A glutamate at the start of a helix is the centerpiece of this site on thiamine-phosphate synthase from an unclassified Candidatus Micrarchaeota archaeon. It sits among hydrophobic side chains, and the starting nanobody hydrogen bonds to it from both CDR1 and CDR2.

Target: MSKKPMFKHAFYFISDSTITDICAIEQAKEACKNELFAFQYREKGKCMDEMIAGAKGIAAVCRKSKVPFIVNDSLEVALAVDAGGLHIGQTDVEYAIARKHLGNDKIIGVTANSVKDAEKAVALGADYIAAAPIFKTATKKDAGDAKGIAFARGVAEIAKGAGMPVVGIGGITLENAYSVLGAGVFTVCAISASLRDGRIKETVSRFNEIIKSK

Starting nanobody: QVQLVESGGGLVQTGGSLRLSCAASGRISGISSIGWFRQAPGKEREFVSSIFRFVDVSFYANSVKGRFTISRDNAKNTVYLQMNSLKAEDTAVYYCAAGEGSRNPRGSEWLYDYWGQGTQVTVSS

Computed backbone of the complex, before any changes:
Amino acid sequence: MSKKPMFKHAFYFISDSTITDICAIEQAKEACKNELFAFQYREKGKCMDEMIAGAKGIAAVCRKSKVPFIVNDSLEVALAVDAGGLHIGQTDVEYAIARKHLGNDKIIGVTANSVKDAEKAVALGADYIAAAPIFKTATKKDAGDAKGIAFARGVAEIAKGAGMPVVGIGGITLENAYSVLGAGVFTVCAISASLRDGRIKETVSRFNEIIKSK
Amino acid sequence: QVQLVESGGGLVQTGGSLRLSCAASGRISGISSIGWFRQAPGKEREFVSSIFRFVDVSFYANSVKGRFTISRDNAKNTVYLQMNSLKAEDTAVYYCAAGEGSRNPRGSEWLYDYWGQGTQVTVSS
């Protein structure tokens, strides 16, 4: 991918092989049957050989479906498979380092755990911000407390002037996604809610209905 | 698991050169980056350099850029640190370290899962 895509107002899917029996490439095949903001390959606990092999397969699926393919955390995996982009958190590789090696045509998304993080991401020129965590979540093993709708609104307001998409994440379900979108975020992401019953295609379609309805 | 064995340390004059080696063995297929840290007496251990295993990308601390070069020999599972134009400030125990999965390649030592025992580098005037 040599040019950044225009982001669709659609669900941001993140894979997780630890909470479902559906392997990551099948998650990608099912999720990509819908419009997506992006597909993020998130794989914890696999060795680098397995991560690279999986990422190559998923990149092919995303390319065929014209879905931006994002690698979570790993600059090396993103470079090795020529991913569409990289998503980094506050403890991952520094934005400047990631941008230097990925170049200006790749997507870099950054997690914001505070409005100050969001201001920094805007100043750095990130391609999108993930505002996290909005609600309480057991999916990630961190000590972070839920930040709530006011936080999502604050991040959305900060990013609005730069035209930067904000993705709400953390404890989002079909039941509460509407309230997060109402705060002004561009789209939402839900890991456990999108994987819970194995009906990935249907669940993503339902999220997309909510996202399109405003 | 993964074992790392450093070699090549020693005593050298200011302006001189040394080449450190880090031989990796065990279950190395999962290792993403291999790098060097150093610790001078009374100081915190600091990042020096690292290199990815699956792409030809290397990283350097500002204090060593232009003087140190990291490289790898995949056939020998060995990473090298060529240290040129050595200064007194480079005196330290140099540790080889390796991390599983993607992490900050220039970051905190907590991102590295495996460590060697260290090799002493002493730069004298």
């Amino acid at each position: 991918m040599s040019k950044k895509p225009m982001f669709k107002h659609a669900f941001y899917f993140i894979s997780d092989s630890t909470i479902t029996d559906i392997c990551a490439i099948e998650q990608a095949k099912e999720a990509c049957k819908n419009e997506l903001f992006a597909f993020q390959y998130r794989e914890k606990g696999k060795c680098m050989d397995e991560m690279i092999a999986g990422a190559k397969g998923i990149a092919a699926v995303c390319r065929k479906s014209k879905v931006p393919f994002i690698v979570n955390d790993s600059l090396e995996v993103a470079l090795a498979v020529d991913a569409g982009g990289l998503h980094i958190g506050q403890t991952d590789v520094e934005y400047a380092i990631a941008r230097k090696h990925l170049g200006n045509d790749k997507i870099i998304g950054v997690t914001a755990n505070s409005v100050k993080d969001a201001e920094k991401a805007v100043a750095l020129g990130a391609d999108y911000i993930a505002a996290a965590p909005i609600f309480k979540t057991a999916t990630k093993k961190d000590a972070g407390d839920a930040k709530g709708i006011a936080f999502a609104r604050g991040v959305a307001e900060i990013a609005k002037g730069a035209g930067m998409p904000v993705v709400g994440i953390g404890g989002i379900t079909l039941e509460n996604a509407y309230s997060v979108l109402g705060a002004g975020v561009f789209t939402v992401c839900a890991i456990s809610a999108s994987l819970r019953d194995g009906r990935i295609k249907e669940t993503v379609s339902r999220f997309n209905e909510i996202i399109k309805s405003k | 698991q993964v074992q790392l064995v450093e070699s090549g340390g020693g005593l050298v004059q200011t302006g001189g050169s040394l080449r450190l080696s880090c031989a990796a063995s065990g279950r190395i297929s999962g290792i993403s980056s291999i790098g060097w840290f150093r610790q001078a007496p009374g100081k915190e251990r600091e990042f020096v350099s690292s290199i990815f295993r699956f792409v030809d990308v290397s990283f350097y601390a500002n204090s060593v850029k232009g003087r140190f070069t990291i490289s790898r020999d995949n056939a020998k599972n060995t990473v090298y640190l060529q240290m040129n134009s050595l200064k007194a400030e480079d005196t330290a125990v140099y540790y080889c370290a390796a991390g599983e999965g993607s992490r900050n390649p220039r970051g905190s030592e907590w991102l590295y899962d495996y460590w060697g025992q260290g090799t002493q580098v002493t730069v004298s005037s």

All structures and outcomes here come from computer prediction, with no assay behind them. Numbering runs sequentially along each chain, not by an antibody scheme, which makes that glutamate E76. Substitutions are always in the binder, and each variant is compared with the template, meaning the best design so far.

The first variant combines F59N and G101Y. F59 in CDR2 lies against target I97 and H101, while G101 in CDR3 grazes target M48. The pair seems to hurt predicted binding. N59 hydrogen bonds to H101 but leaves I97, Y101 reaches target M48, M51 and the G45 and K46 backbone, and the pose shifts. The new contacts may not repay the lost aromatic packing.

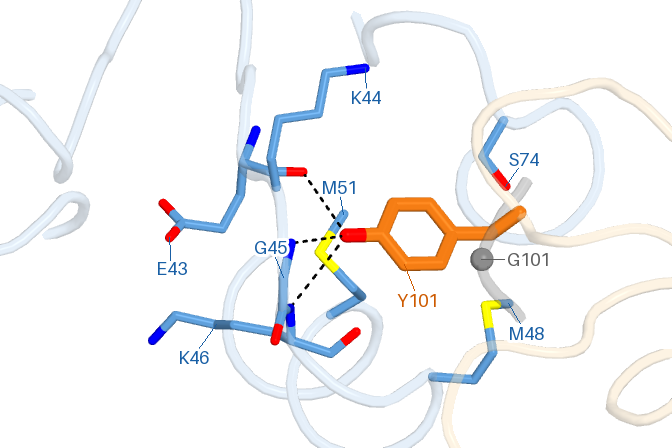
G101Y near target G45, K46, M48 and M51, with the old side chain gray, the new one orange and target residues blue. Dashes in these pictures mark polar contacts in a single prediction; the text follows the consensus of the predictions, so the two can differ.

Next come S32K and F54L. S32 in CDR1 touches target M48 and hydrogen bonds to E76; F54 in CDR2 nestles among target M48, D49, I52 and E76. Swapping these in is predicted to leave a far weaker binder. No reliable pose emerges, so crowding by lysine and loss of the ring are only plausible causes.

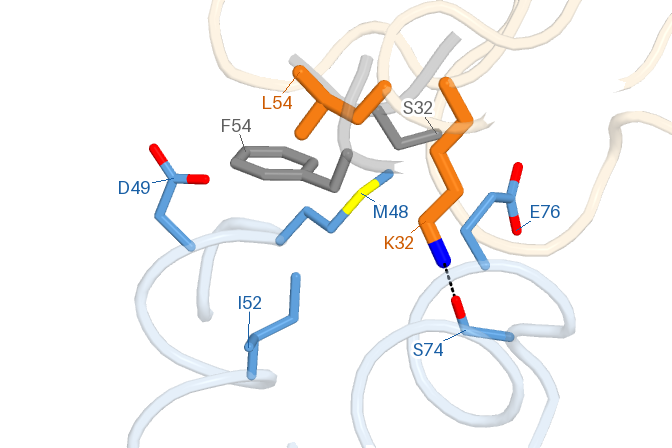
F54L and S32K beside target M48, D49, I52 and E76.

V55I and W110Y alter a valine resting on target L79 and A80 and a CDR3 tryptophan that skims target T91. The binder ends up binding far worse in the model. Both look conservative, and without a dependable pose the contacts offer no explanation.

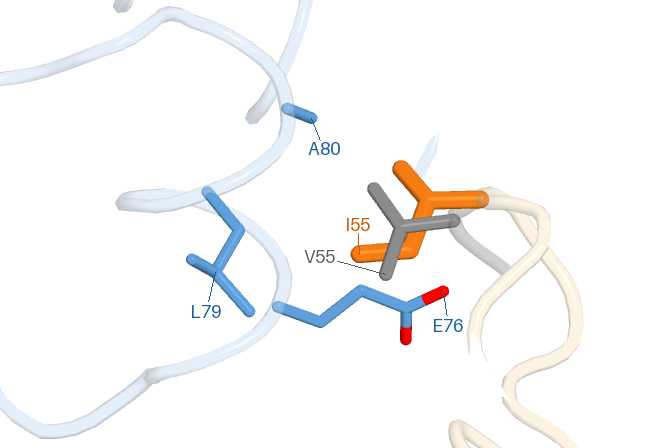
V55I with target E76, L79 and A80.

G30H and S102T change a CDR1 glycine that brushes target C47 and M48, and a CDR3 serine bonded to the target S74 backbone. As modeled, they appear to enhance binding, and both enter the template. H30 lies along target K46 and C47 and bonds to the K46 backbone, while T102 touches target D73 and S74 without the serine's bond. That suggests histidine contributes, though it is not tested alone.

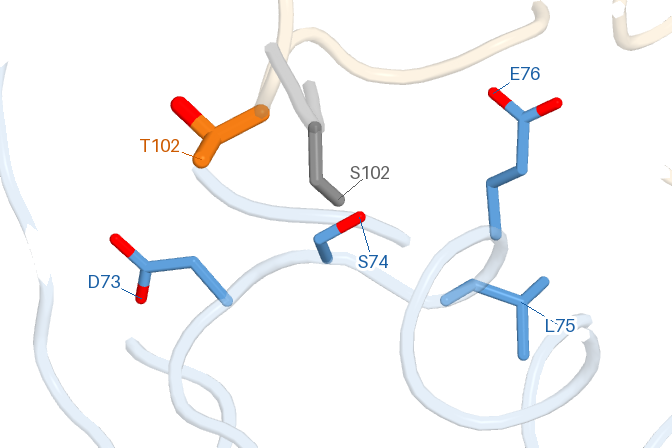
S102T next to target D73, S74, L75 and E76.

S32R and P105Q replace the serine bonded to target E76 and a CDR3 proline that currently has no stable contact. Predicted binding is severely impaired. The binder cannot be placed with confidence, perhaps because arginine needs more room than position 32 offers.

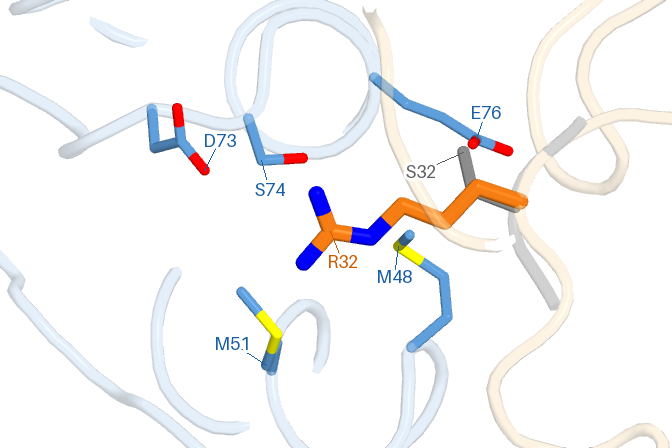
S32R among target M48, M51, S74 and E76.

F52Q and R53A act on CDR2, where F52 covers target L75 and E76 and the R53 backbone bonds to E76. With these in place, the binder is predicted to fall far short of the template. There is no trustworthy pose. Alanine could still supply a backbone bond, so I suspect the missing ring more.

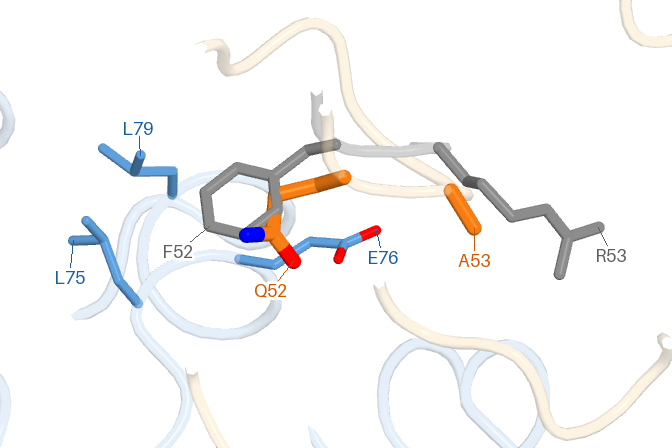
F52Q and R53A facing target L75, E76 and L79.

S32T adds a methyl to the serine beside target M48 and E76, and S58A changes a CDR2 residue in glancing contact with target H101. Together they seem to hurt modeled binding. T32 keeps M48 but drops the E76 bond, and A58 makes no lasting contact. The exact placement of the hydroxyl at 32 probably matters.

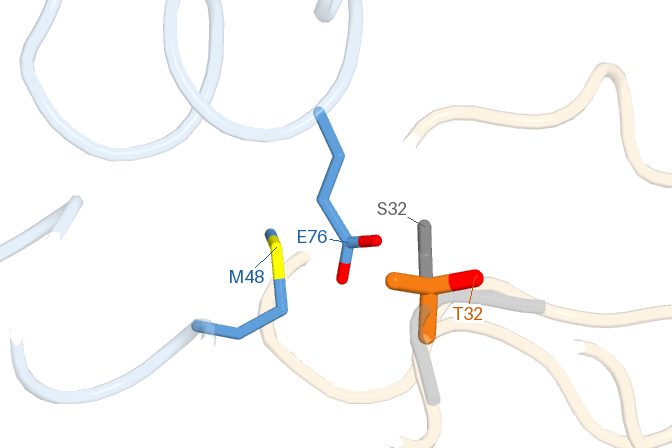
S32T with target M48 and E76.

H30D and I31W replace the histidine on target K46 and C47 and its neighbor, which only just reaches target M48. The swap is expected to leave a weaker binder. Neither new residue holds a contact. Binder R103 gains a backbone bond to target V93, but binder S29 and S32 lose their bonds to M48 and E76, suggesting a loosened CDR1.

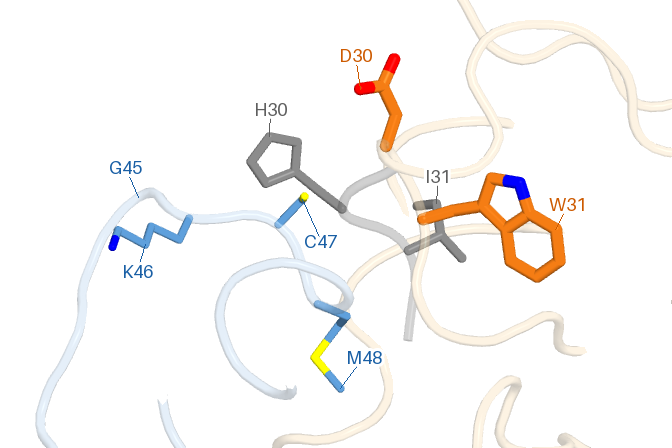
H30D and I31W alongside target K46, C47 and M48.

S32D and V57A change the serine at target E76 and a CDR2 valine leaning on target H101. Computed binding ends up far worse. No credible pose forms; placing a carboxylate beside E76 is a likely source of repulsion.

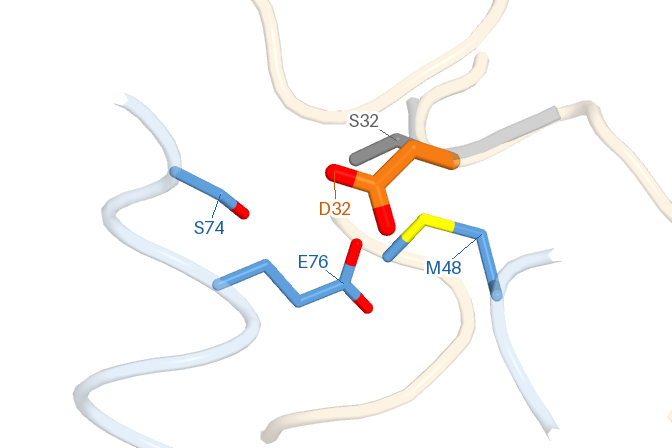
S32D drawn in the template's pose, with target M48, S74 and E76.

T102G and N104I are both in CDR3, where T102 touches target D73 and S74 and N104 touches target V93. In the model they appear to enhance binding, and both are carried forward. The G102 backbone now bonds to S74 and to the main chain of target L75 and E76, and binder G101 also bonds to S74. I104 settles against target L75, E94, I97 and A98. Glycine plausibly lets the loop approach the helix end, where backbone groups lack partners, while isoleucine covers a mostly greasy patch.

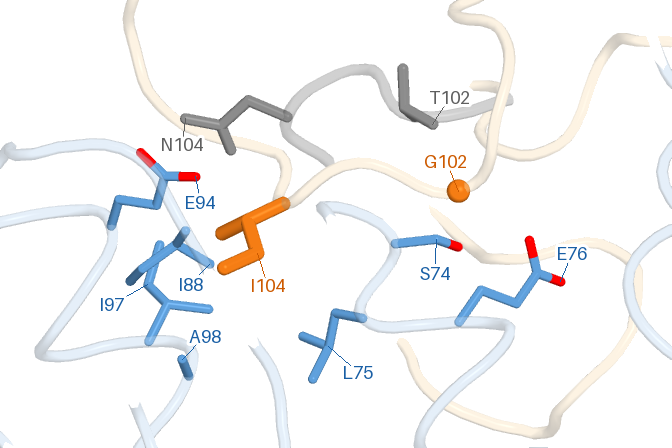
N104I and T102G with target S74, L75, E76, E94, I97 and A98.

H30D and G102N replace that glycine and the histidine, which now bonds to the target G45 backbone. Binding is predicted to be heavily impaired. Both new residues make only faint contact, and the backbone bonds from 102 disappear, although binder R53 gains a salt bridge to target D49. A side chain at 102 may hold the loop away.

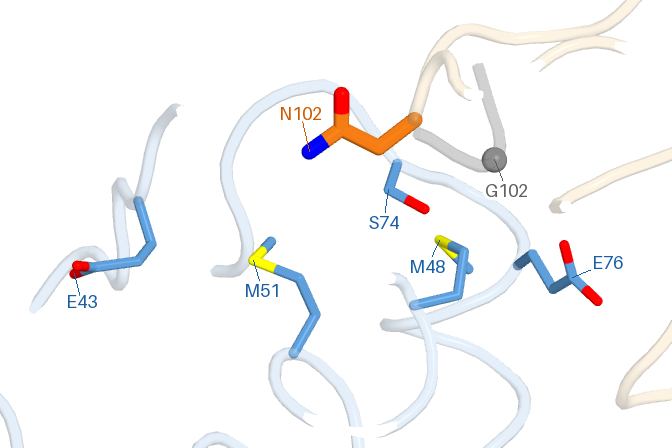
G102N near target M48, M51, S74 and E76.

S29L and P105Y change a CDR1 serine paired with the target M48 backbone and a proline at the edge of target I97. So modified, the binder appears to underperform the template in the prediction. L29 keeps the backbone bond and Y105 rests on I97, but binder H30, S32 and G101 lose hydrogen bonds. The added bulk may unsettle both loops.

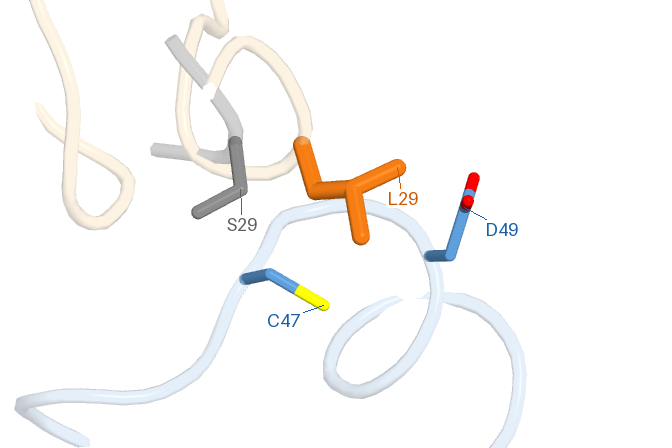
S29L beside target C47 and D49.

F54Y and R106P alter the ring among target M48, D49, I52 and E76, and a CDR3 arginine salt-bridged to target E94. The pair seems to help predicted binding and joins the template. Y54 retains the ring's contacts and adds a hydrogen bond to D49, while P106 merely grazes target I97. Tyrosine seems suited to a hydrophobic spot with an acidic rim, though proline could also help by stiffening CDR3.

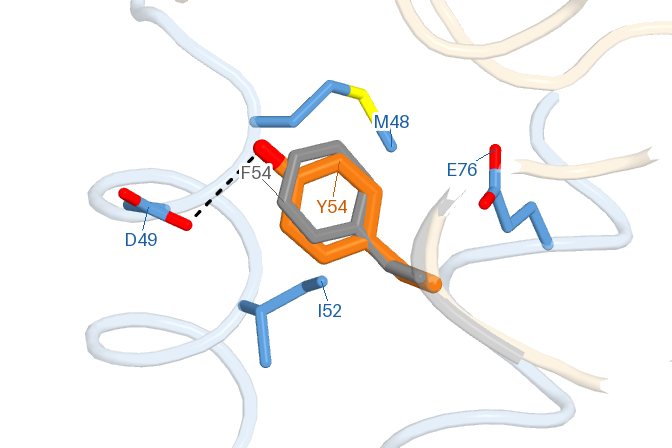
F54Y among target M48, D49, I52 and E76.

R53I and Y54D replace that tyrosine and its neighbor, both bonded through their backbones to target E76. This exchange is expected to leave a much weaker binder. The model settles on no pose. Aspartate would remove the ring and put negative charge between target D49 and E76, a probable mismatch.

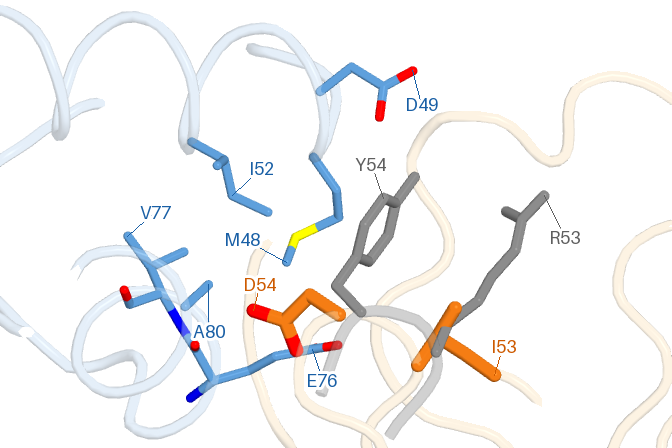
Y54D and R53I drawn in the template's pose, with target M48, D49, I52 and E76.

S32Y and Y54H change residues that both contact target M48 and E76. The binder ends up far worse in predicted binding. H54 hydrogen bonds to target D49 and E76, but Y32 trades E76 for the target K46 backbone, and binder G101 and G102 lose bonds to S74 and E76. A large residue at 32 may be displacing CDR3.

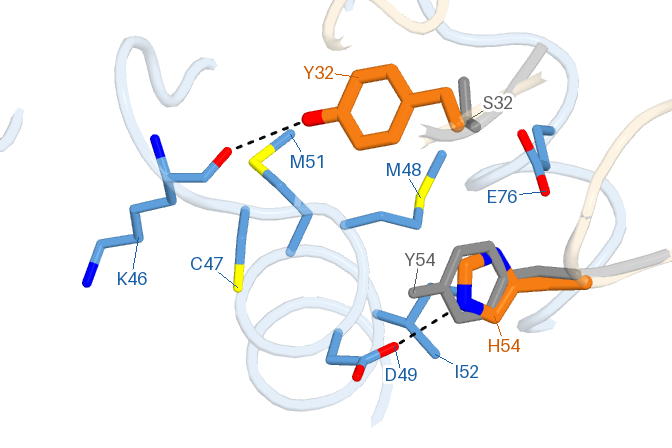
Y54H and S32Y with target K46, M48, D49, I52 and E76.

S29W and Y54K replace the serine against target C47 and M48 and the tyrosine bonded to target D49. As modeled, they appear to impair binding. W29 keeps the serine's contacts. K54 and binder R53 form salt bridges to D49, yet positions 54 and 32 both lose their packing against M48. Charge pairing seems an incomplete replacement for the ring.

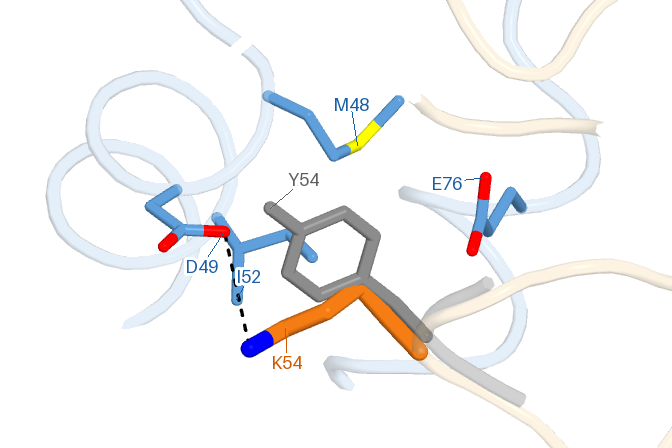
Y54K near target M48, D49, I52 and E76.

S29W is also paired with G102V, at the glycine bonded to target S74, L75 and E76. Computed binding is greatly impaired. W29 again preserves its contacts, but V102 has no stable ones and binder G101 loses its S74 bond, which points to valine as the likelier cause.

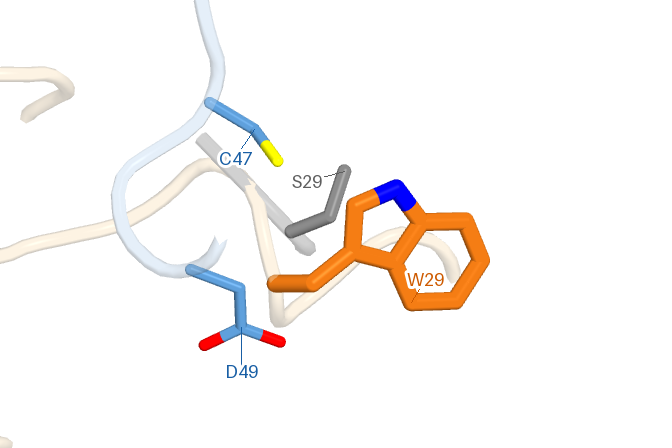
S29W beside target C47 and D49.

The best design overall carries G30H, F54Y, S102G, N104I and R106P, and is predicted to bind far better than the start, with a confidently modeled interface.

Final nanobody: QVQLVESGGGLVQTGGSLRLSCAASGRISHISSIGWFRQAPGKEREFVSSIFRYVDVSFYANSVKGRFTISRDNAKNTVYLQMNSLKAEDTAVYYCAAGEGGRIPPGSEWLYDYWGQGTQVTVSS

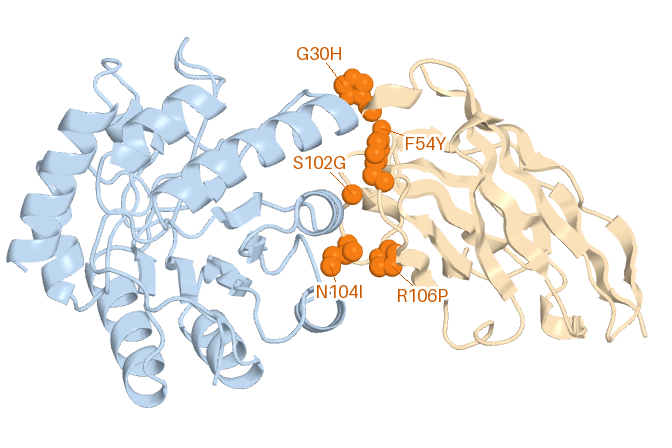
The final complex, with the target pale blue, the binder pale orange and side chains that differ from the start as orange spheres.

The predictions favor a binder that surrounds target E76 with hydrogen bonds, from a small serine at 32 and the backbones of 53, 54 and 102. Glycine suits 102, and 54 does best with an aromatic ring that covers target M48 and I52 while offering a hydroxyl to D49. Around this center, binder F52, V55, V57, F59 and I104 provide hydrophobic cover for target L75, L79, A80, I97, A98 and H101, and binder H30 lies on the target's K46 and C47 loop.

Since the substitutions come in pairs, individual preferences remain inferences. With that caveat, the predictions argue against bulk or charge at 32, aspartate at 30, giving up the phenyl rings at 52, 54 or 59, and side chains at 102 that cost the close backbone contact.